# Tuning a helical minibinder against a DUF1904 protein

The target, a DUF1904 family protein from Coprococcus catus (possibly just one domain of it): MPFIRTTTNVNLAVDQEKRLRTGTAELVRDILNKDPIRMMTAYEGNIHLCRGGDDRRNVPTAFVECKFFGGGGYEVFEAFDKAMHELYRNVLSIQPQDLYIKYEVIYGWDEPAKIFKI

The starting design, an 83-residue minibinder: MTVEEIAQILKEKFGLSDEEALHHAEFIHRAPGIASTERELILSAHDLAQDIEVISGLDLTEEQGEYLYEVVLKIVERLKAEQ

In silico complex, binder last:
Amino acid sequence: MPFIRTTTNVNLAVDQEKRLRTGTAELVRDILNKDPIRMMTAYEGNIHLCRGGDDRRNVPTAFVECKFFGGGGYEVFEAFDKAMHELYRNVLSIQPQDLYIKYEVIYGWDEPAKIFKI
Amino acid sequence: MTVEEIAQILKEKFGLSDEEALHHAEFIHRAPGIASTERELILSAHDLAQDIEVISGLDLTEEQGEYLYEVVLKIVERLKAEQ
């Protein structure tokens, strides 16, 4: 089950958010082989972001947090990372150096179905 | 092992419809392509089994859910061996 959170200084239009979540669902399905039906995404736009103490007000910038139950090999995550950078560049005009993506592989998940002990 | 063979197993053992079985079988079939270690295969099988139970609305006991996981893991392990 994927959870993907975007925090950005971009003022997200309704169509931009839709393009991000639809594109993210396709990448999760096609690259990570995870069913988007159970994916949750969250978007927080128009926030004040700083990097190294510097004001980012005029530079489109984002921090993306990805949580997955289980993962893939390095090559799979490298491919996903490249595709995510392209998606955010195309939709939000965020350059590669201004997009930070954090990947977390989770071994515990409290949900209605089950908790797995690995 | 093909997507159609996997779908047939899911239909026979868990009563999925044709559409549901093919949907889940496609994800199972691709799992060895994204998992490089035994641990990653095990985690993928857990995730895929949970998808089947939750998305297809199976009302499984804990024992039946463990059986579903074991079936999925066996399929994924066989697919990995066929690479």

The site is built largely from target loops: the charged stretch from Asn33 to Arg38, a run of glycines from Gly70 to Gly73 beside Phe69, and the tail from Tyr107 to Ile118. The binder meets it mainly with helices 2 and 3.

Nothing here is measured in a lab: structures and outcomes alike are computed. Each step mutates the best design so far and is compared with it.

## Along binder helices 2 and 3

Step 1. Is the binder predicted to attach better after Gln50Ala?

Result: No, about as before. Gln50, on helix 3, packs against the target's Arg38 and hydrogen-bonds to it. Alanine gives that up and rests on the target's Phe116, apparently an even trade. The starting design stays.

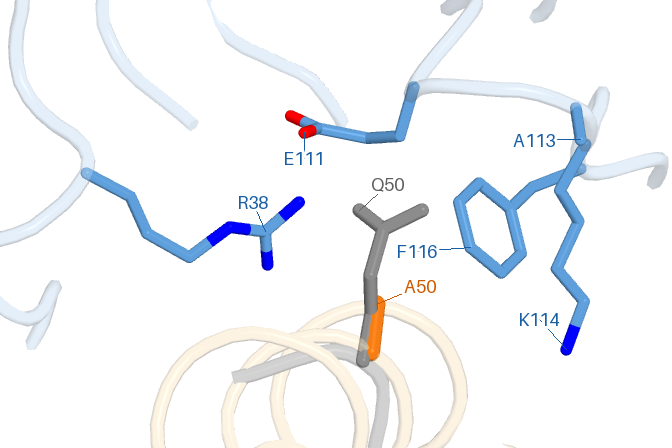
Gln50Ala near the target's Arg38 and Phe116, with the old side chain gray, the new one orange and target residues blue. Only one of the repeated predictions is pictured each time, with dashes for its possible hydrogen bonds; the description keeps to bonds found in a majority of the models.

Step 2. Suppose Phe27Tyr were present. Would the modelled binder be poorer?

Result: No, about as good, and the mutation is not kept. On helix 2, either ring lies against the target's Asn33, Lys34 and Asp35, with a backbone hydrogen bond to Asn33. Tyrosine loses the contact with Arg29, but its hydroxyl seems to be accommodated.

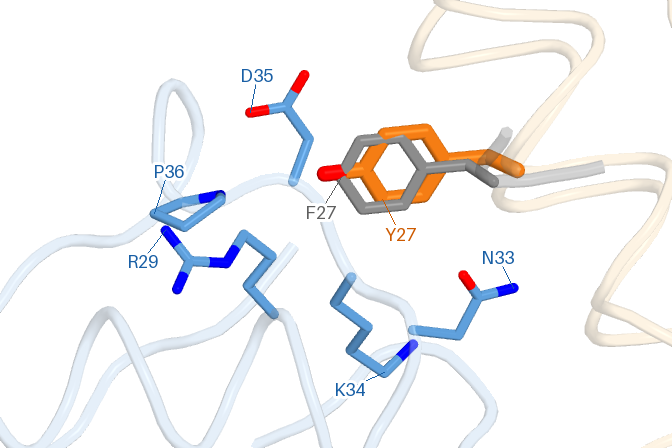
Phe27Tyr beside the target's Arg29, Asn33, Lys34 and Asp35.

Step 3. Is Asp47Leu harmful or helpful to the predicted complex?

Result: Harmful, with no reliable pose to inspect. Asp47, on helix 3, forms a salt bridge with the target's Lys34, hydrogen-bonds to the backbone of Met1 and touches Phe69. Leucine is similar in shape but can make neither polar bond, which probably explains the loss.

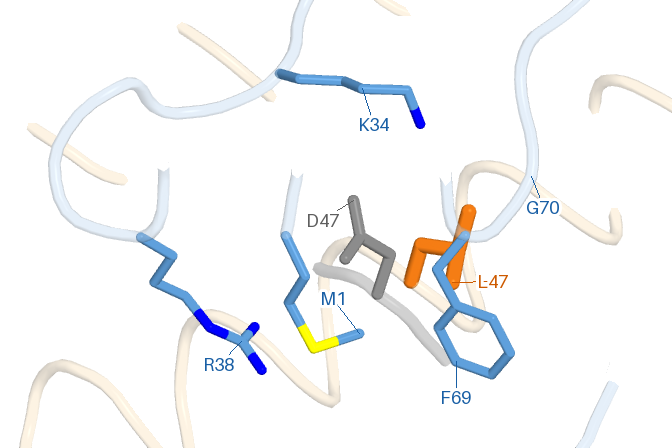
Asp47Leu among the target's Met1, Lys34 and Phe69.

Step 4. Is Ile28Leu + Glu40Gly + Gln50Tyr tolerated without loss of predicted affinity?

Result: No, much is lost, and the binder's placement becomes uncertain. Ile28 has no lasting target contact, Glu40 rests on the target's Gly72, and Gln50 meets Arg38. Glycine may loosen helix 3, or tyrosine may crowd the interface; the effects cannot be separated.

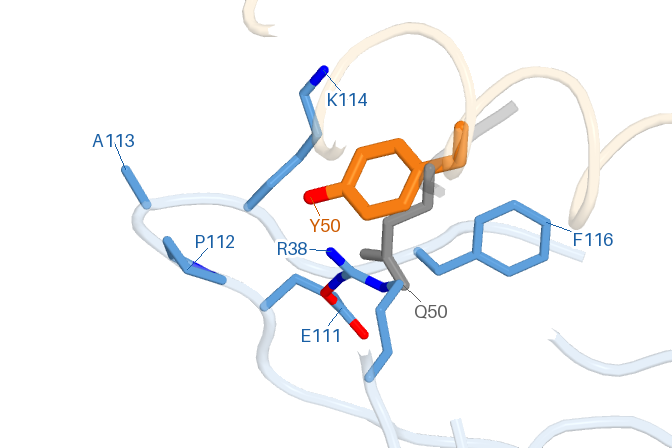
Gln50Tyr near the target's Arg38, Lys114 and Phe116.

## Around the target's Asn33–Arg38 loop

Step 5. Does Phe27Val weaken or strengthen predicted binding?

Result: It weakens it sharply, leaving no dependable pose. Phenylalanine spans the target's Arg29 and Asn33 to Asp35. Since tyrosine serves equally well, the likely requirement is a broad ring, whose reach a short, branched valine cannot match.

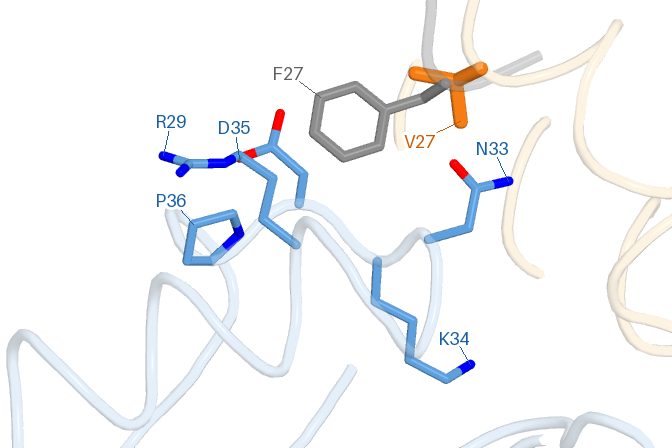
Phe27Val facing the target's Arg29, Asn33, Lys34 and Asp35.

Step 6. Is attachment expected to improve with Asp47Phe?

Result: No, it is far poorer, and no convincing complex emerges. A ring might seem a good partner for the target's Phe69, but like leucine it cannot bond with Lys34 or the Met1 backbone. Its bulk may add to the cost.

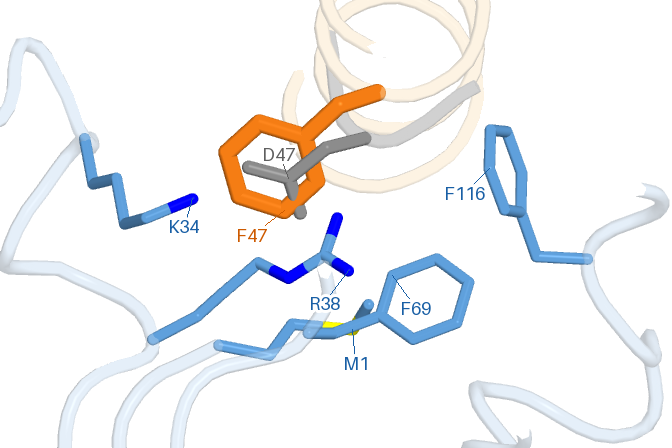
Asp47Phe near the target's Met1, Lys34 and Phe69.

Step 7. With Glu40Lys + Ile55Val + Glu62Val, would the predicted binder be poorer?

Result: Yes, much poorer, with its position unresolved. The mutations reverse a charge beside the target's Gly72, shorten the isoleucine covering Asp35, Ile37 and Arg38, and change a helix 4 residue without a regular target contact. Any of them could contribute.

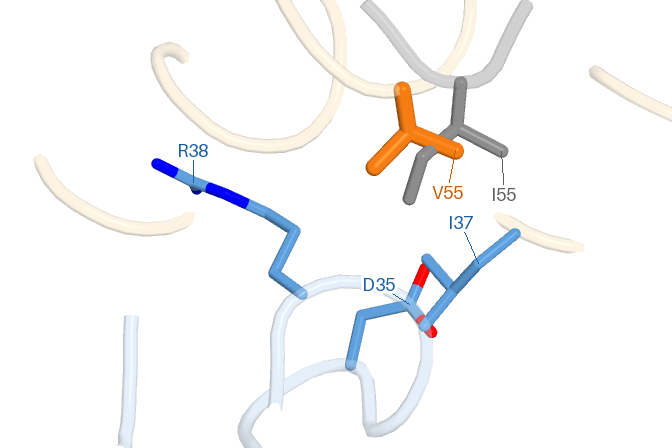
Ile55Val against the target's Asp35, Ile37 and Arg38.

Step 8. Does Arg30Ile harm or help the computed complex?

Result: It does great harm, and no pose can be trusted. Arg30 reaches from helix 2 to hydrogen-bond with the target's Asn33. Isoleucine is shorter and has no side-chain donor, suggesting that this polar link matters. The starting design is still the best so far.

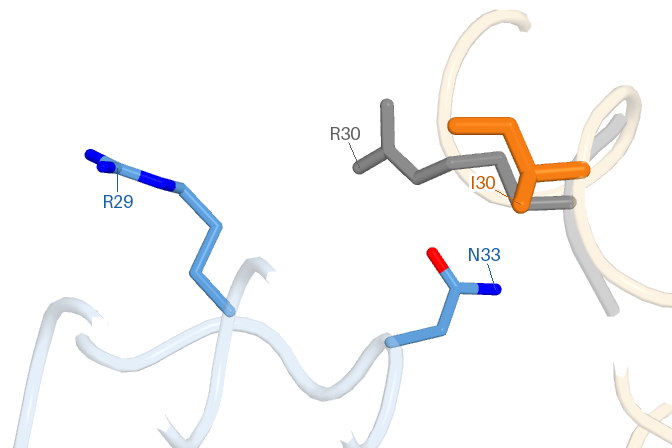
Arg30Ile beside the target's Arg29 and Asn33.

## Between the glycine loop and Arg38

Step 9. Is Ile34Val tolerated without loss of predicted affinity?

Result: Yes, and it even improves, so Val34 is carried forward. Both residues, on helix 2, pack against the target's Asn33 and Val76 and make a backbone-to-backbone hydrogen bond with Gly73. Elsewhere, binder Gln50 loses its hydrogen bond to Arg38. A smaller side chain may sit more comfortably, but the contacts do not explain the gain.

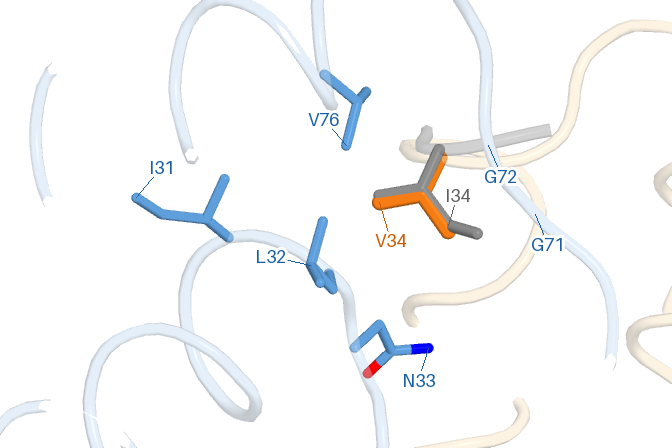
Ile34Val near the target's Asn33, Gly72 and Val76.

Step 10. With Val34 in place, does Gln50Ala weaken or strengthen modelled binding?

Result: Neither; it holds steady, and Gln50 stays. Glutamine now leans on the target's Phe116, and alanine does the same, so the amide seems dispensable.

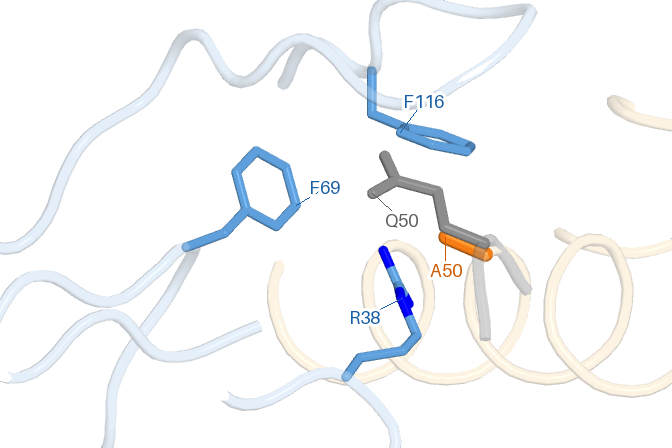
Gln50Ala near the target's Arg38, Phe69 and Phe116.

Step 11. Is the binder predicted to attach better after Arg39Leu + Asp47Val + Asp51Glu?

Result: No, far less well, and it finds no credible pose. All three sit on helix 3. Arg39 only grazes the target's Tyr107, while Asp51 pairs with Arg38 close to the like-charged Asp35. Steps 3 and 6 make the loss of binder Asp47 a suspect, though the others may share the blame.

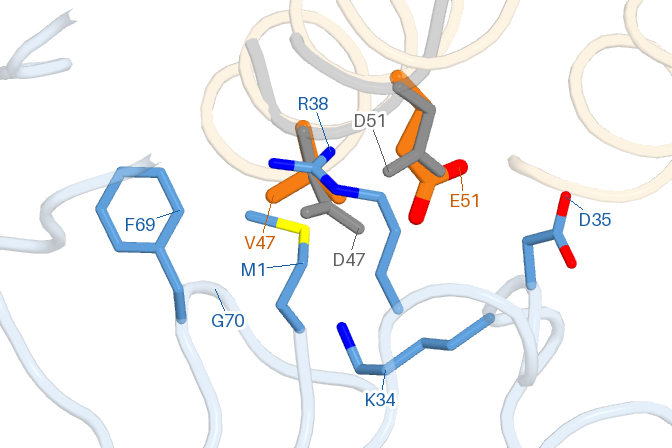
Asp47Val and Asp51Glu near the target's Met1, Lys34, Asp35 and Arg38.

Step 12. Suppose Leu43Glu + Gln50Ala + Glu53Asp were present. Would the modelled binder be poorer?

Result: No, better, and all three helix 3 mutations are kept. Leu43 packs on the target's Gly70 and Tyr107. Glutamate retains those contacts, touches Ile118, and hydrogen-bonds to Tyr107 and the Gly71 backbone. Glycines leave their backbone accessible, which suits a polar partner.

Ala50 adds a backbone hydrogen bond to the target's Arg38, and Asp53 preserves the salt bridge to Lys114. Binder Val54 now packs on Arg38 in place of Asp51. The new bonds from Glu43 are a plausible source of the gain, but this step does not isolate them.

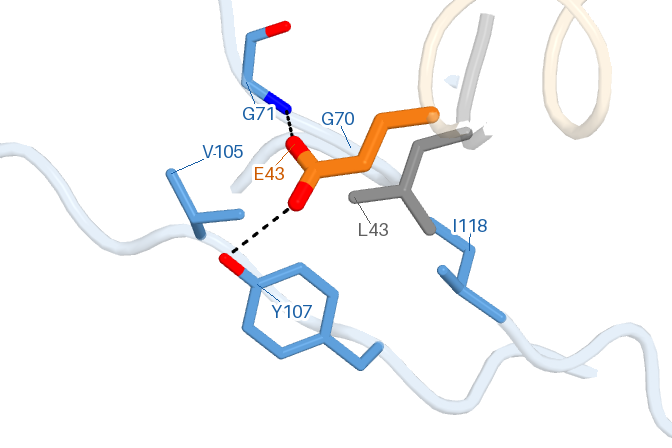
Leu43Glu beside the target's Gly70, Gly71, Tyr107 and Ile118.

Step 13. Is Leu41Arg harmful or helpful to the predicted complex?

Result: Helpful, and it joins the best design so far. Neither residue at this helix 3 position makes a persistent target contact, and binder Val54 loses its touch on the target's Glu111. The contacts offer no explanation; an effect on the binder's own fold or charge is possible.

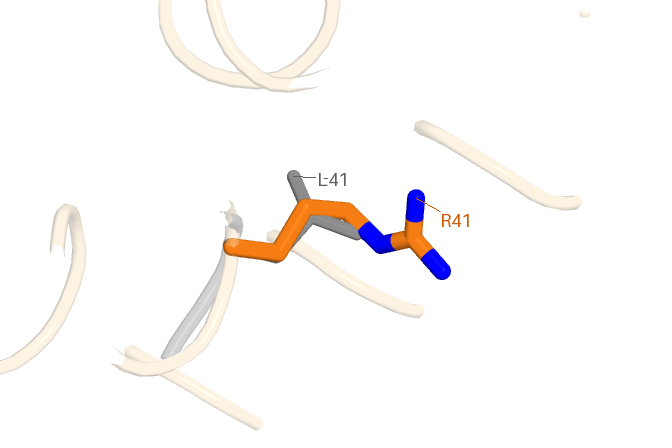
Leu41Arg, with no target residue close enough to be drawn.

## The flanks and the target's tail

Step 14. Is Arg30Lys + Glu43Thr + Leu60Met tolerated without loss of predicted affinity?

Result: No, it drops. Lys30 merely brushes the target's Asn33, where arginine makes a hydrogen bond. Thr43 keeps the bond to Gly71 but loses Tyr107. In the binder loop after helix 3, Met60 lacks leucine's backbone hydrogen bond to Lys114. Binder Ala50 also loses its bond to Arg38, so the cost may be shared.

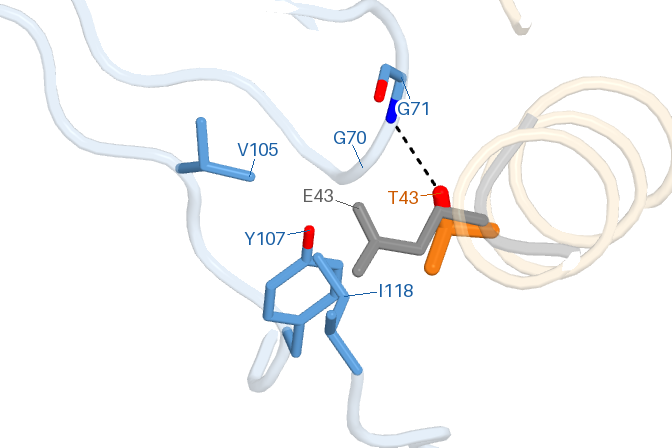
Glu43Thr beside the target's Gly70, Gly71, Tyr107 and Ile118.

Step 15. Does Phe27Ser + Arg30Ser + Asp51Glu weaken or strengthen predicted binding?

Result: It weakens it greatly, and the docking becomes unreliable. The serines remove the ring and the long donor that meet the target's Asn33, echoing steps 5 and 8. Glutamate lengthens the acid facing Arg38, but its own effect is unknown.

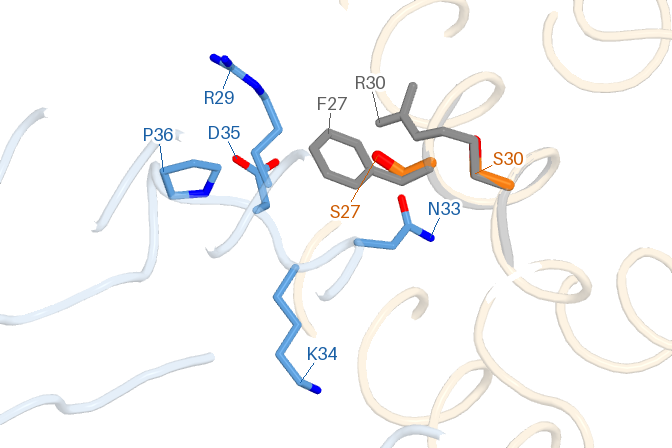
Phe27Ser and Arg30Ser, laid onto the earlier design's pose, near the target's Arg29, Asn33, Lys34 and Asp35.

Step 16. Is attachment expected to improve with His46Ile + Val54Arg + Leu60Gln?

Result: No, it is far poorer. On helix 3, Ile46 keeps histidine's contact with the target's Ile118 and adds Phe69. Val54 nestles against Arg38, Pro112 and Phe116, whereas arginine retains only Pro112 and may be repelled by Arg38 and Lys114. Gln60 loses the backbone bond to Lys114, and binder Ala50 its bond to Arg38. No single culprit is established.

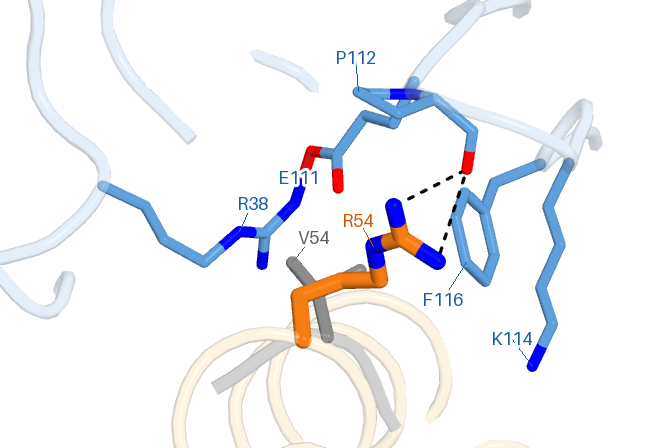
Val54Arg among the target's Arg38, Pro112, Lys114 and Phe116.

Step 17. With Thr61Asn, would the predicted binder be poorer?

Result: No, about the same, and Thr61 stays. Neither small polar residue in this binder loop engages the target consistently. Binder His46 picks up a contact with the target's Phe69, to no evident benefit.

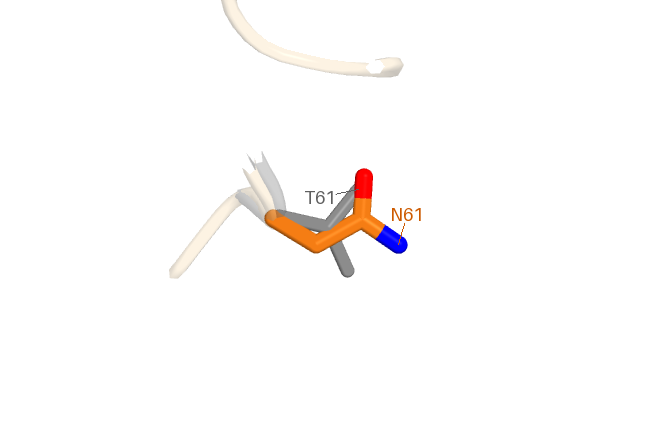
Thr61Asn, with no target residue near enough to be shown.

Step 18. Does Asp53Leu harm or help the computed complex?

Result: It harms it and is not kept. Aspartate forms a salt bridge with the target's Lys114, as glutamate does, while leucine hardly reaches it. Binder Glu43 and Ala50 also lose their hydrogen bonds to Tyr107 and Arg38, and Val54 leaves Phe116. The charge pair may help seat the whole helix.

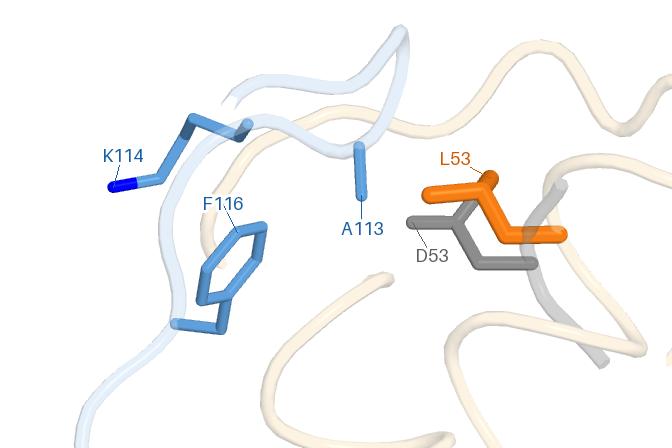
Asp53Leu near the target's Ala113, Lys114 and Phe116.

## The whole interface

The best design overall carries Ile34Val + Leu41Arg + Leu43Glu + Gln50Ala + Glu53Asp. It is predicted to bind far better than the starting design, with a confidently modelled interface.

Its sequence: MTVEEIAQILKEKFGLSDEEALHHAEFIHRAPGVASTERERIESAHDLAADIDVISGLDLTEEQGEYLYEVVLKIVERLKAEQ

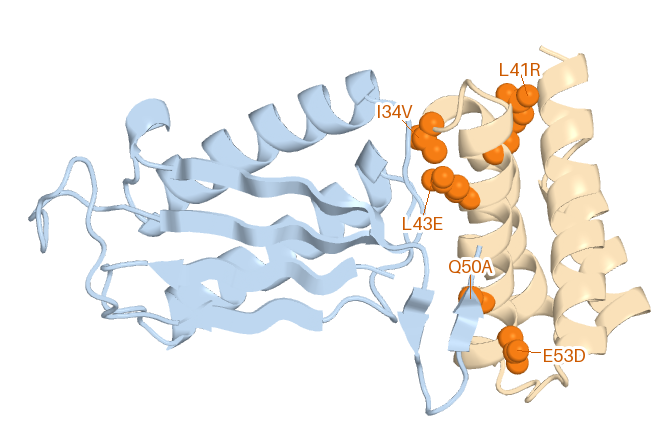
The final complex, with the target pale blue, the binder pale orange and side chains that differ from the start as orange spheres.

## What this target wants

On binder helix 2, the predictions favor an aromatic ring at 27, either phenylalanine or tyrosine, and arginine at 30, both meeting the target's Asn33. Valine is preferred to isoleucine at 34.

On helix 3, they favor acids: Asp47 for the target's Lys34 and Met1 backbone, an acid at 53 for Lys114, and probably Glu43 for Gly71 and Tyr107. Alanine suffices at 50, and Arg41 helps for reasons the contacts leave open. Binder Asp51, Val54 and Ile55 surround the target's Arg38, and Leu60 bonds to Lys114 through its backbone. These look worth keeping, though none is tested alone.

The predictions argue against shrinking the ring at binder position 27, or putting hydrophobic side chains in place of the polar partners at 30, 47 and 53.